# Side-chain requirements of a nanobody against an acyl carrier protein

The nanobody studied here covers a largely hydrophobic, partly helical surface of an acyl carrier protein from Agathobacter. Because all structures and outcomes are computed rather than measured, every effect on binding is a prediction.

Target sequence: MSTREQLMEILEELRPDIDFENEQALIDDHIMESFDVVALVSSLADEFDITVRPKDLLPKNFNNVDAMVELIERLMEE

Starting nanobody: QVQLQESGGGLVQAGGSLRLSCAASERGFRILITGWFRQAPGREREFLAQISVADGSTYYAESVKDRTTISRDNAKNTVYLEMNNLNADDTGIYFCAAIATSPSDDDNPKIYWGQGTQVTVSS

Predicted structure:
Amino acid sequence: MSTREQLMEILEELRPDIDFENEQALIDDHIMESFDVVALVSSLADEFDITVRPKDLLPKNFNNVDAMVELIERLMEE
Amino acid sequence: QVQLQESGGGLVQAGGSLRLSCAASERGFRILITGWFRQAPGREREFLAQISVADGSTYYAESVKDRTTISRDNAKNTVYLEMNNLNADDTGIYFCAAIATSPSDDDNPKIYWGQGTQVTVSS
Repeated sequence: MSTREQLMEILEELRPDIDFENEQALIDDHIMESFDVVALVSSLADEFDITVRPKDLLPKNFNNVDAMVELIERLMEE
Repeated sequence: QVQLQESGGGLVQAGGSLRLSCAASERGFRILITGWFRQAPGREREFLAQISVADGSTYYAESVKDRTTISRDNAKNTVYLEMNNLNADDTGIYFCAAIATSPSDDDNPKIYWGQGTQVTVSS
């Protein structure tokens, strides 16, 4: 499966009520909150064998699925 | 690790109020945020409110913010949830949760959950 497909499975398990494919301001519009982000980061670390550091915890990295994919792929190369 | 103990649940009359407590045993961990969730049977866990330990700032789910208050007693290391004007839709298990870091890994916050306390609203 692609990075995007794996991420979408994680997001749908985390918050099945959110239309992640169409949201562009998940953080800025408070659609996802602190507990959602911490749970997501934990799942990303496990699934992709990456470490999300405090410097990566920026709204621009989590406001939409495309940004999350870009972050994940960058962290996998480090 | 953080351990959280909810109390204050039970049977409540419609139109009444609840006041739940979440006592934390930090065991060397640093709690950053404490929150309350609830879950009705057959439904997904729902965020209600959170409070930041650092500055006391609060955030509430829109559906309940007009009748809900979260607060913290620093001396007792306890977080409270008060909710007024209860109705049958408020029945469920109420969970306390904390975002906390261990002393050995201060950059890696995790979520810790309490066991939950049942609240039942009757007419």

Numbering is sequential along each chain, without an antibody scheme. Initially, the target's Phe35 lies against binder residues Ile33, Phe37, Ala97, Ile99 and Ile111, while CDR2 meets the target's His30 and Glu33. Each mutant alters the binder and is compared with the reference, the best design so far.

## 1. Asp106Glu

With Asp106Glu, predicted binding is essentially unchanged, and the reference stays. Neither side chain at this CDR3 position makes steady contact with the target, so lengthening it while keeping its charge probably matters little.

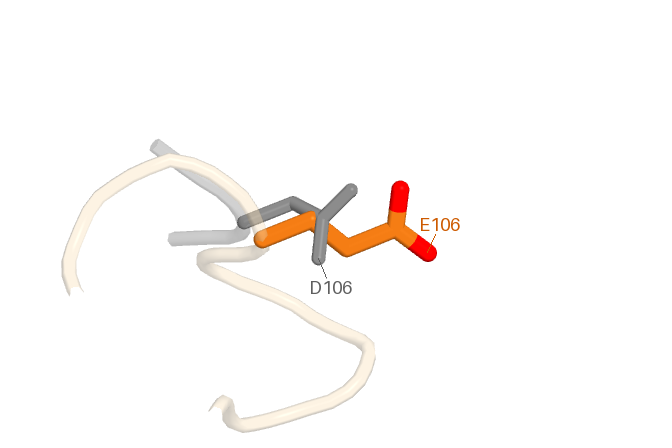
Asp106Glu, with no target residue close enough to draw; in close-ups the old side chain is gray, the new one orange and target residues blue. Only one of the repeated predictions is pictured each time, with dashes for its possible hydrogen bonds; only those that persist from model to model count as bonds in the text.

## 2. Ala97Val

The Ala97Val mutant ranks lower and is set aside. Both residues rest against the target's Phe35 from the base of CDR3, so the contacts alone do not explain the decline. Valine's branched side chain may crowd a space that suits a methyl group.

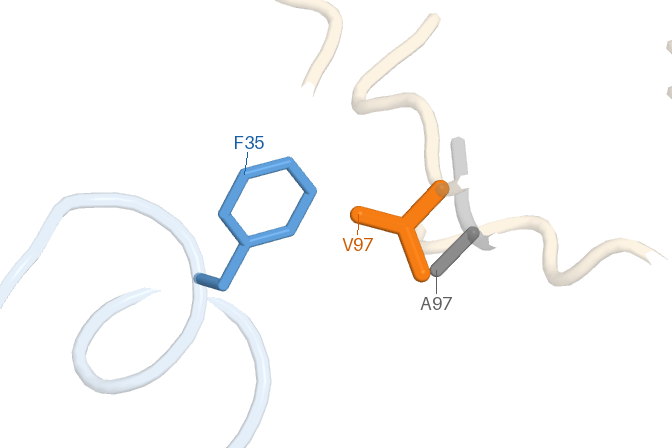
Ala97Val beside the target's Phe35.

## 3. Ile111Met

Ile111Met makes predicted binding much weaker and is discarded. In CDR3, isoleucine lies across the target's helical Phe35, Val38 and Ala39, whereas the mutant has no reliable modeled placement. Methionine is also hydrophobic, which suggests that side-chain shape matters here.

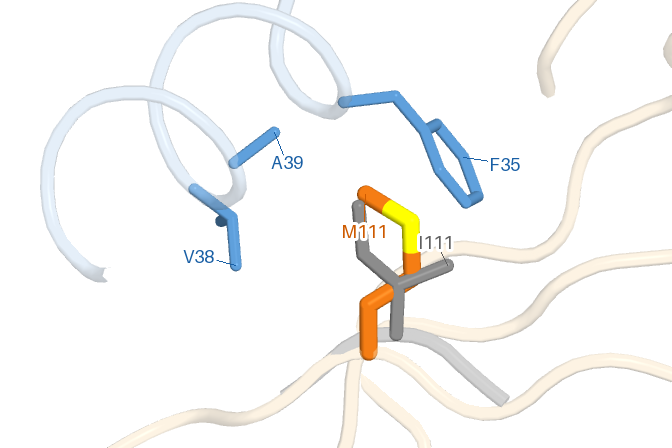
Ile111Met with the target's Phe35, Val38 and Ala39.

## 4. Gly35Lys

Gly35Lys ranks far lower, leaving the reference in place. The binder's Gly35, in CDR1, only grazes the target's Phe35, and with lysine the complex cannot be modeled confidently. A long, charged side chain plausibly intrudes on the space around the aromatic ring.

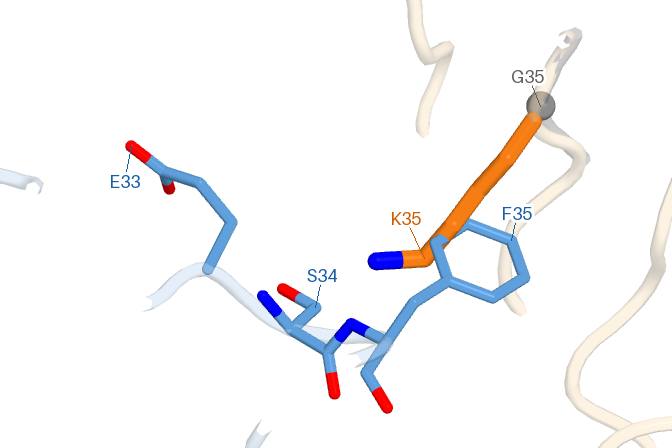
Gly35Lys laid onto the earlier pose, near the target's Glu33, Ser34 and Phe35.

## 5. Ala98Val/Ile99Arg

The CDR3 pair Ala98Val/Ile99Arg is predicted to destabilize the complex greatly and is dropped. Ala98 skims the target's Phe35, while Ile99 sits against Ser34, Phe35 and Val38. No dependable pose remains. Arginine may suit this mostly nonpolar patch poorly, but the added bulk at 98 could also be responsible.

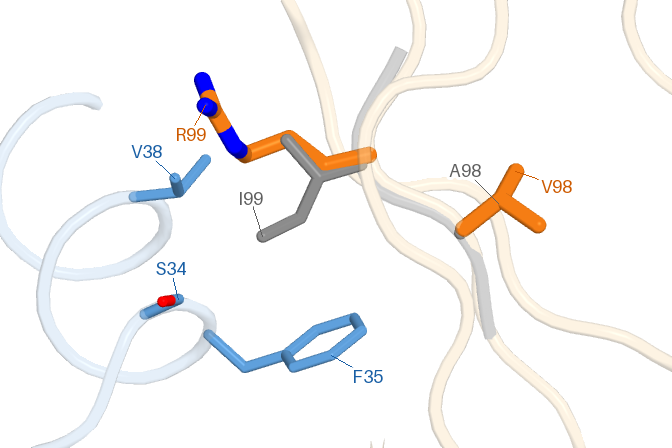
Ala98Val/Ile99Arg laid onto the earlier pose, with the target's Ser34, Phe35 and Val38.

## 6. Gly35Val/Ile99Gln

For Gly35Val/Ile99Gln, predicted binding is far weaker, so neither change is kept. Valine adds bulk beside the target's Phe35, and glutamine puts a polar amide where isoleucine covers Ser34, Phe35 and Val38. The resulting pose is uncertain, and either change could account for that.

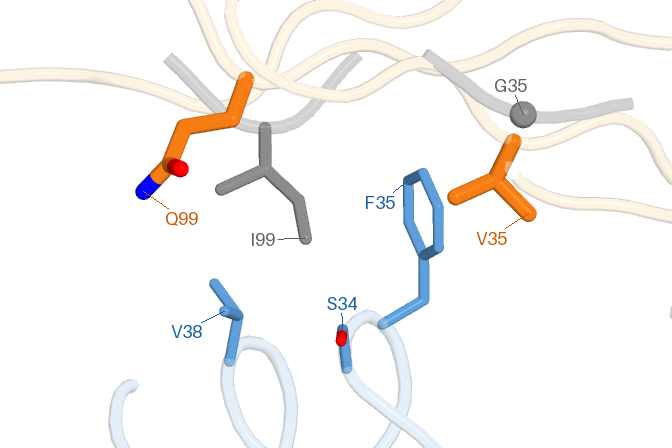
Gly35Val/Ile99Gln laid onto the earlier pose, with the target's Ser34, Phe35 and Val38.

## 7. Gln50Leu

Gln50Leu ranks well below the reference and is rejected. This CDR2 glutamine only brushes the target's Ser34 and Phe35, yet the leucine mutant has no trustworthy pose. Such light contacts hardly explain the loss, though a polar group may be preferred beside the serine.

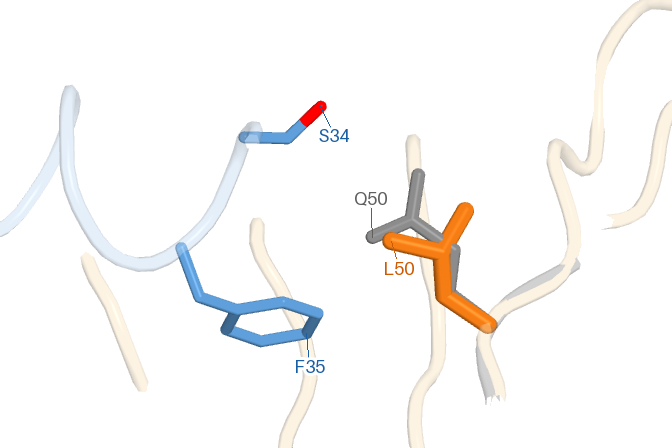
Gln50Leu laid onto the earlier pose, near the target's Ser34 and Phe35.

## 8. Asp107Glu

Predicted binding is stronger with Asp107Glu, which becomes the reference. Aspartate in CDR3 rests on the target's Pro54, whereas the longer glutamate lightly touches Thr51, Val52, Arg53 and Pro54. A negative charge could suit the neighborhood of Arg53, but no salt bridge is evident and the gain has no clear explanation in the contacts.

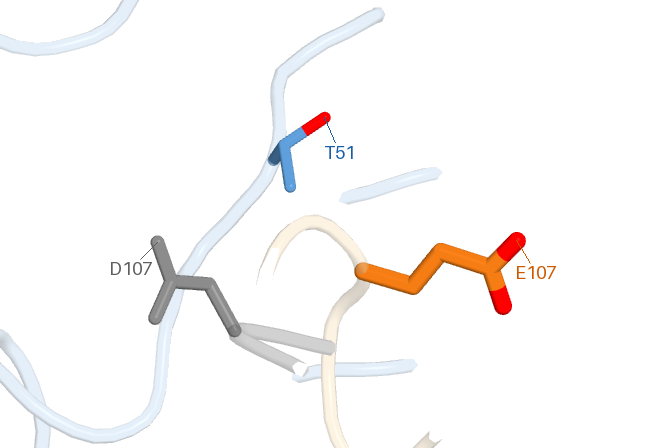
Asp107Glu near the target's Thr51, with the old binder laid onto the new pose.

## 9. Asn108Thr/Lys110Trp

Together, Asn108Thr/Lys110Trp rank far lower and are not adopted. In CDR3, Asn108 contacts the target's Val41 and Val52. Threonine keeps Val41 and trades the Val52 packing for a hydrogen bond to that residue's backbone. Lys110 grazes Val38, whereas tryptophan leans on Ser42. The new contacts do not explain the decline, and this mutant alone cannot separate the changes.

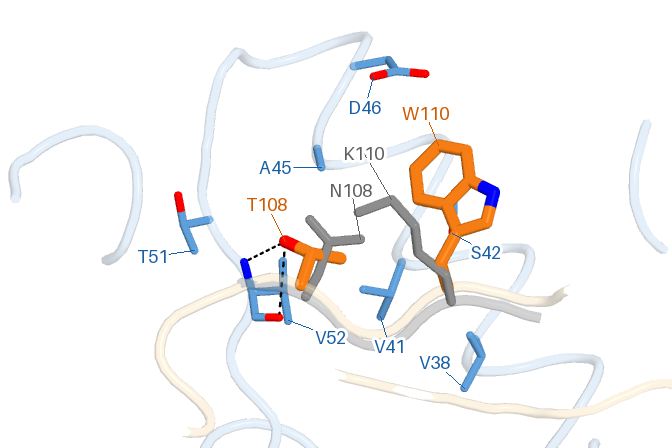
Asn108Thr/Lys110Trp with the target's Val38, Val41, Ser42, Ala45, Asp46, Thr51 and Val52.

## 10. Tyr59Phe/Ile111Leu

Tyr59Phe/Ile111Leu is predicted to destabilize the complex severely, and the reference holds. Tyr59 in CDR2 lies against the target's His30 and Glu33 and hydrogen-bonds to the latter, but phenylalanine lacks its hydroxyl. Leucine moves the branch point of the side chain covering Phe35, Val38 and Ala39. Either change could explain why no convincing pose emerges.

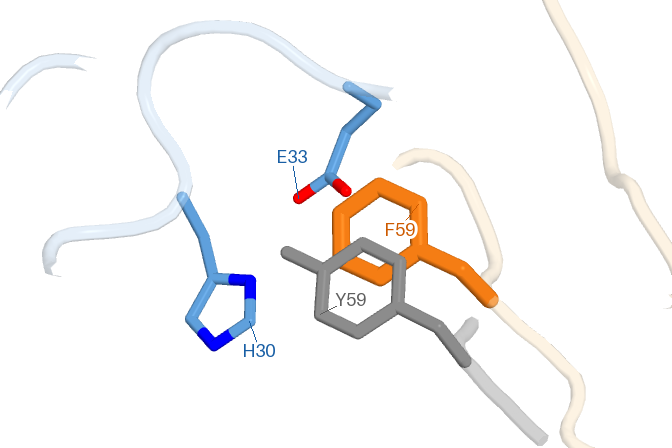
The Tyr59Phe change with the target's His30 and Glu33.

## 11. Asn108Thr

On its own, Asn108Thr ranks higher and is carried forward with Glu107. Threonine retains asparagine's packing against the target's Val41 and Val52 and adds a hydrogen bond to the Val52 backbone. Its methyl and hydroxyl groups seem well matched to nonpolar side chains beside an accessible backbone. This result points to Lys110Trp as the liability in mutant 9.

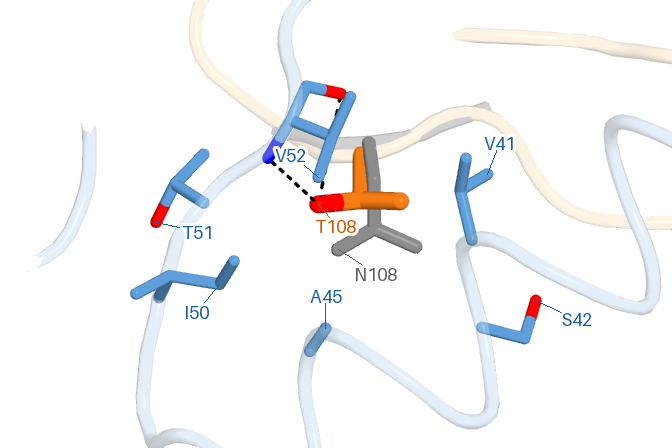
Asn108Thr with the target's Val41, Ser42, Ala45, Ile50, Thr51 and Val52.

## 12. Thr108Ser

Thr108Ser gives weaker predicted binding, so threonine stays. Serine preserves the hydrogen bond to the target's Val52 backbone but loses the packing against Val41 and Val52. Since asparagine offers only the packing and serine only the bond, threonine's advantage probably lies in providing both.

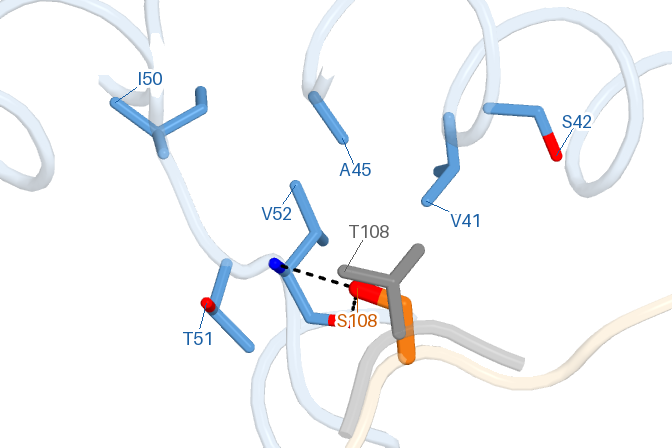
Thr108Ser with the target's Val41, Ser42, Ala45, Ile50, Thr51 and Val52.

## 13. Gln50Phe

The Gln50Phe mutant ranks much lower and is discarded. In the current reference, Gln50 hydrogen-bonds to the target's Ser34. A phenyl ring cannot replace that bond, and the mutant's placement is unreliable. Together with the leucine result, this suggests that the position needs a polar side chain.

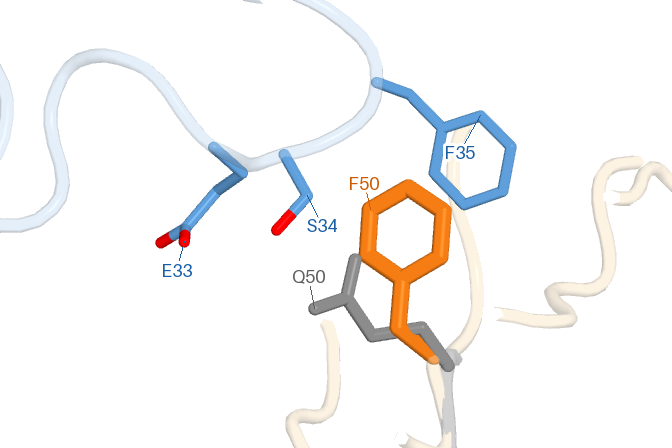
Gln50Phe laid onto the earlier pose, near the target's Glu33, Ser34 and Phe35.

## 14. Pro109Thr

Predicted binding is much weaker with Pro109Thr, which is not retained. The CDR3 proline nestles against the target's Pro54 and Leu57, whereas threonine merely grazes Val38. Neighboring Thr108 also loses its packing on Val41 and Val52 and its hydrogen bond. The proline ring therefore appears to shape the loop as well as touch the target.

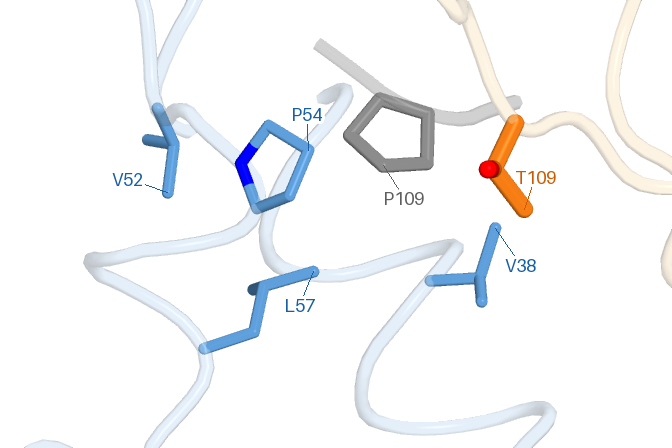
Pro109Thr with the target's Val38, Val52, Pro54 and Leu57.

## 15. Gly35Tyr

Gly35Tyr falls far down the ranking, and glycine remains. Its slight contact with the target's Phe35 gives way to a complex that cannot be placed with confidence. Lysine, tyrosine and valine (the last in a double mutant) all fare similarly, suggesting a lack of room whatever the chemistry.

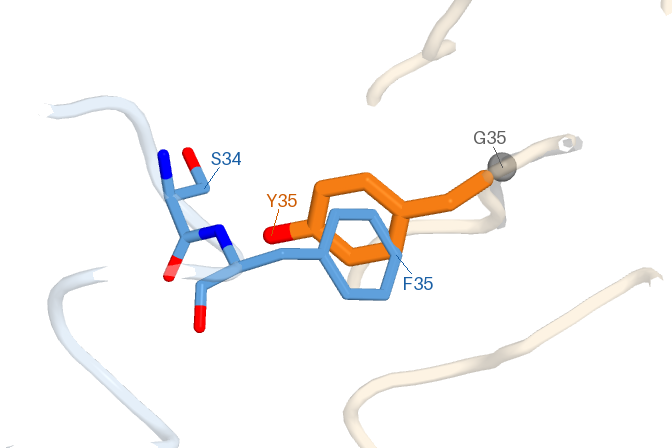
Gly35Tyr laid onto the earlier pose, near the target's Ser34 and Phe35.

## 16. Phe29Leu/Asp105Leu

Phe29Leu/Asp105Leu is predicted to stabilize the complex greatly and becomes the reference. Position 29, in CDR1, has no steady target contact before or after. In CDR3, Leu105 rests on the target's Pro54 as aspartate does, and the binder's Pro109 gains contact with Val38. Leucine plausibly suits the nonpolar Pro54 ring better than a carboxylate, but neither change is tested alone, so the credit belongs to the pair.

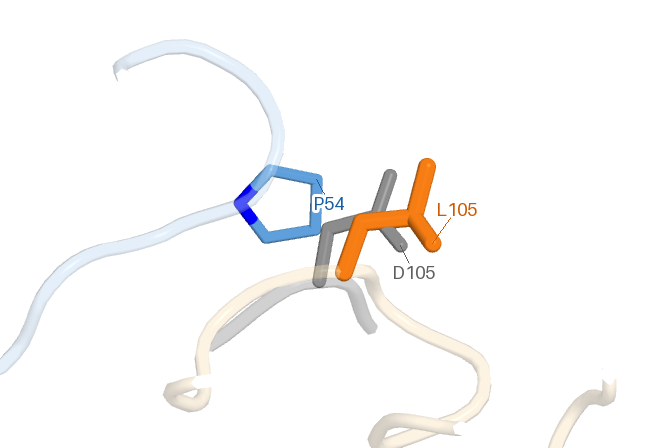
The Asp105Leu change beside the target's Pro54.

## 17. Pro109Leu

Pro109Leu ranks far lower and is rejected. Proline contacts the target's Val38, Pro54 and Leu57, with a backbone hydrogen bond to Ser42, whereas leucine keeps only Val38. The binder's Thr101 and Leu105 also lose Pro54, and Thr108 loses Val41. A new hydrogen bond from Tyr59 to the target's His30 backbone does not compensate. As with threonine, losses spread along CDR3, consistent with a structural role for proline.

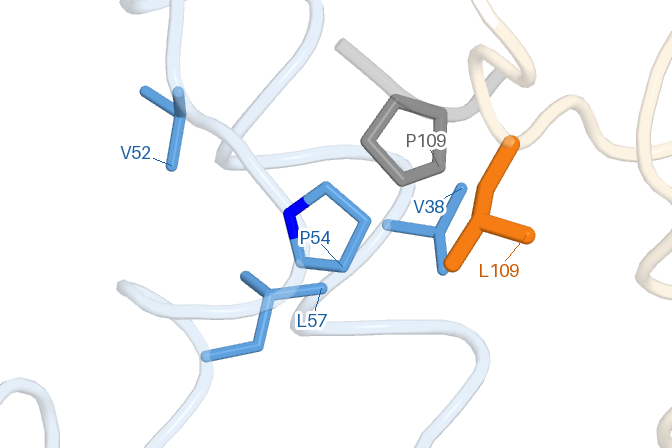
Pro109Leu with the target's Val38, Val52, Pro54 and Leu57.

## The best design and what the target favors

The best design is mutant 16, which carries Phe29Leu/Asp105Leu/Asp107Glu/Asn108Thr. It ranks far above the starting nanobody, and its interface is modeled with confidence.

Final nanobody: QVQLQESGGGLVQAGGSLRLSCAASERGLRILITGWFRQAPGREREFLAQISVADGSTYYAESVKDRTTISRDNAKNTVYLEMNNLNADDTGIYFCAAIATSPSLDETPKIYWGQGTQVTVSS

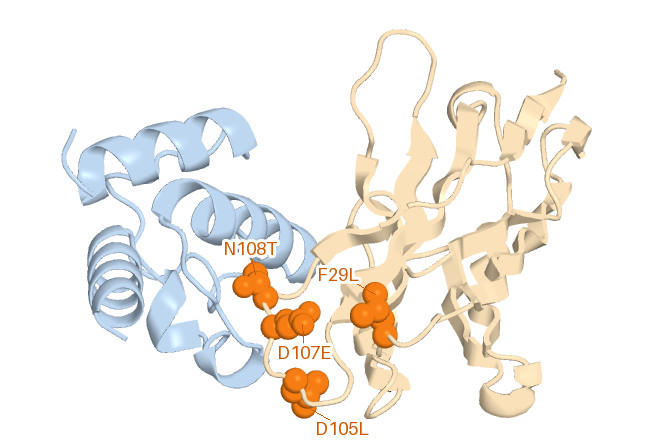
The final complex, with the target pale blue, the binder pale orange and side chains that differ from the start as orange spheres.

The predictions favor a close-fitting hydrophobic pocket for the target's Phe35, lined by the binder's Ile33, Phe37, Ala97, Ile99 and Ile111, with the last two also covering Val38. At the polar edge, they favor keeping Gln50 hydrogen-bonded to the target's Ser34 and, less certainly, Tyr59 to Glu33.

Along CDR3, they favor threonine at 108, which contacts the target's Val41, Ala45 and Val52 while bonding to the Val52 backbone, and proline at 109, against Val38, Pro54 and Leu57. The binder's Thr101 and Leu105 also cover Pro54, although the benefit of Leu105 is seen only together with Leu29. Glutamate is preferred to aspartate at 107.

The changes to avoid, by these predictions, are added bulk at binder positions 35 and 97, hydrophobic replacements for Gln50, tryptophan at 110, and loss of Ile111 or Pro109. Polar or charged residues at 99 are also suspect, though they are tested only in pairs.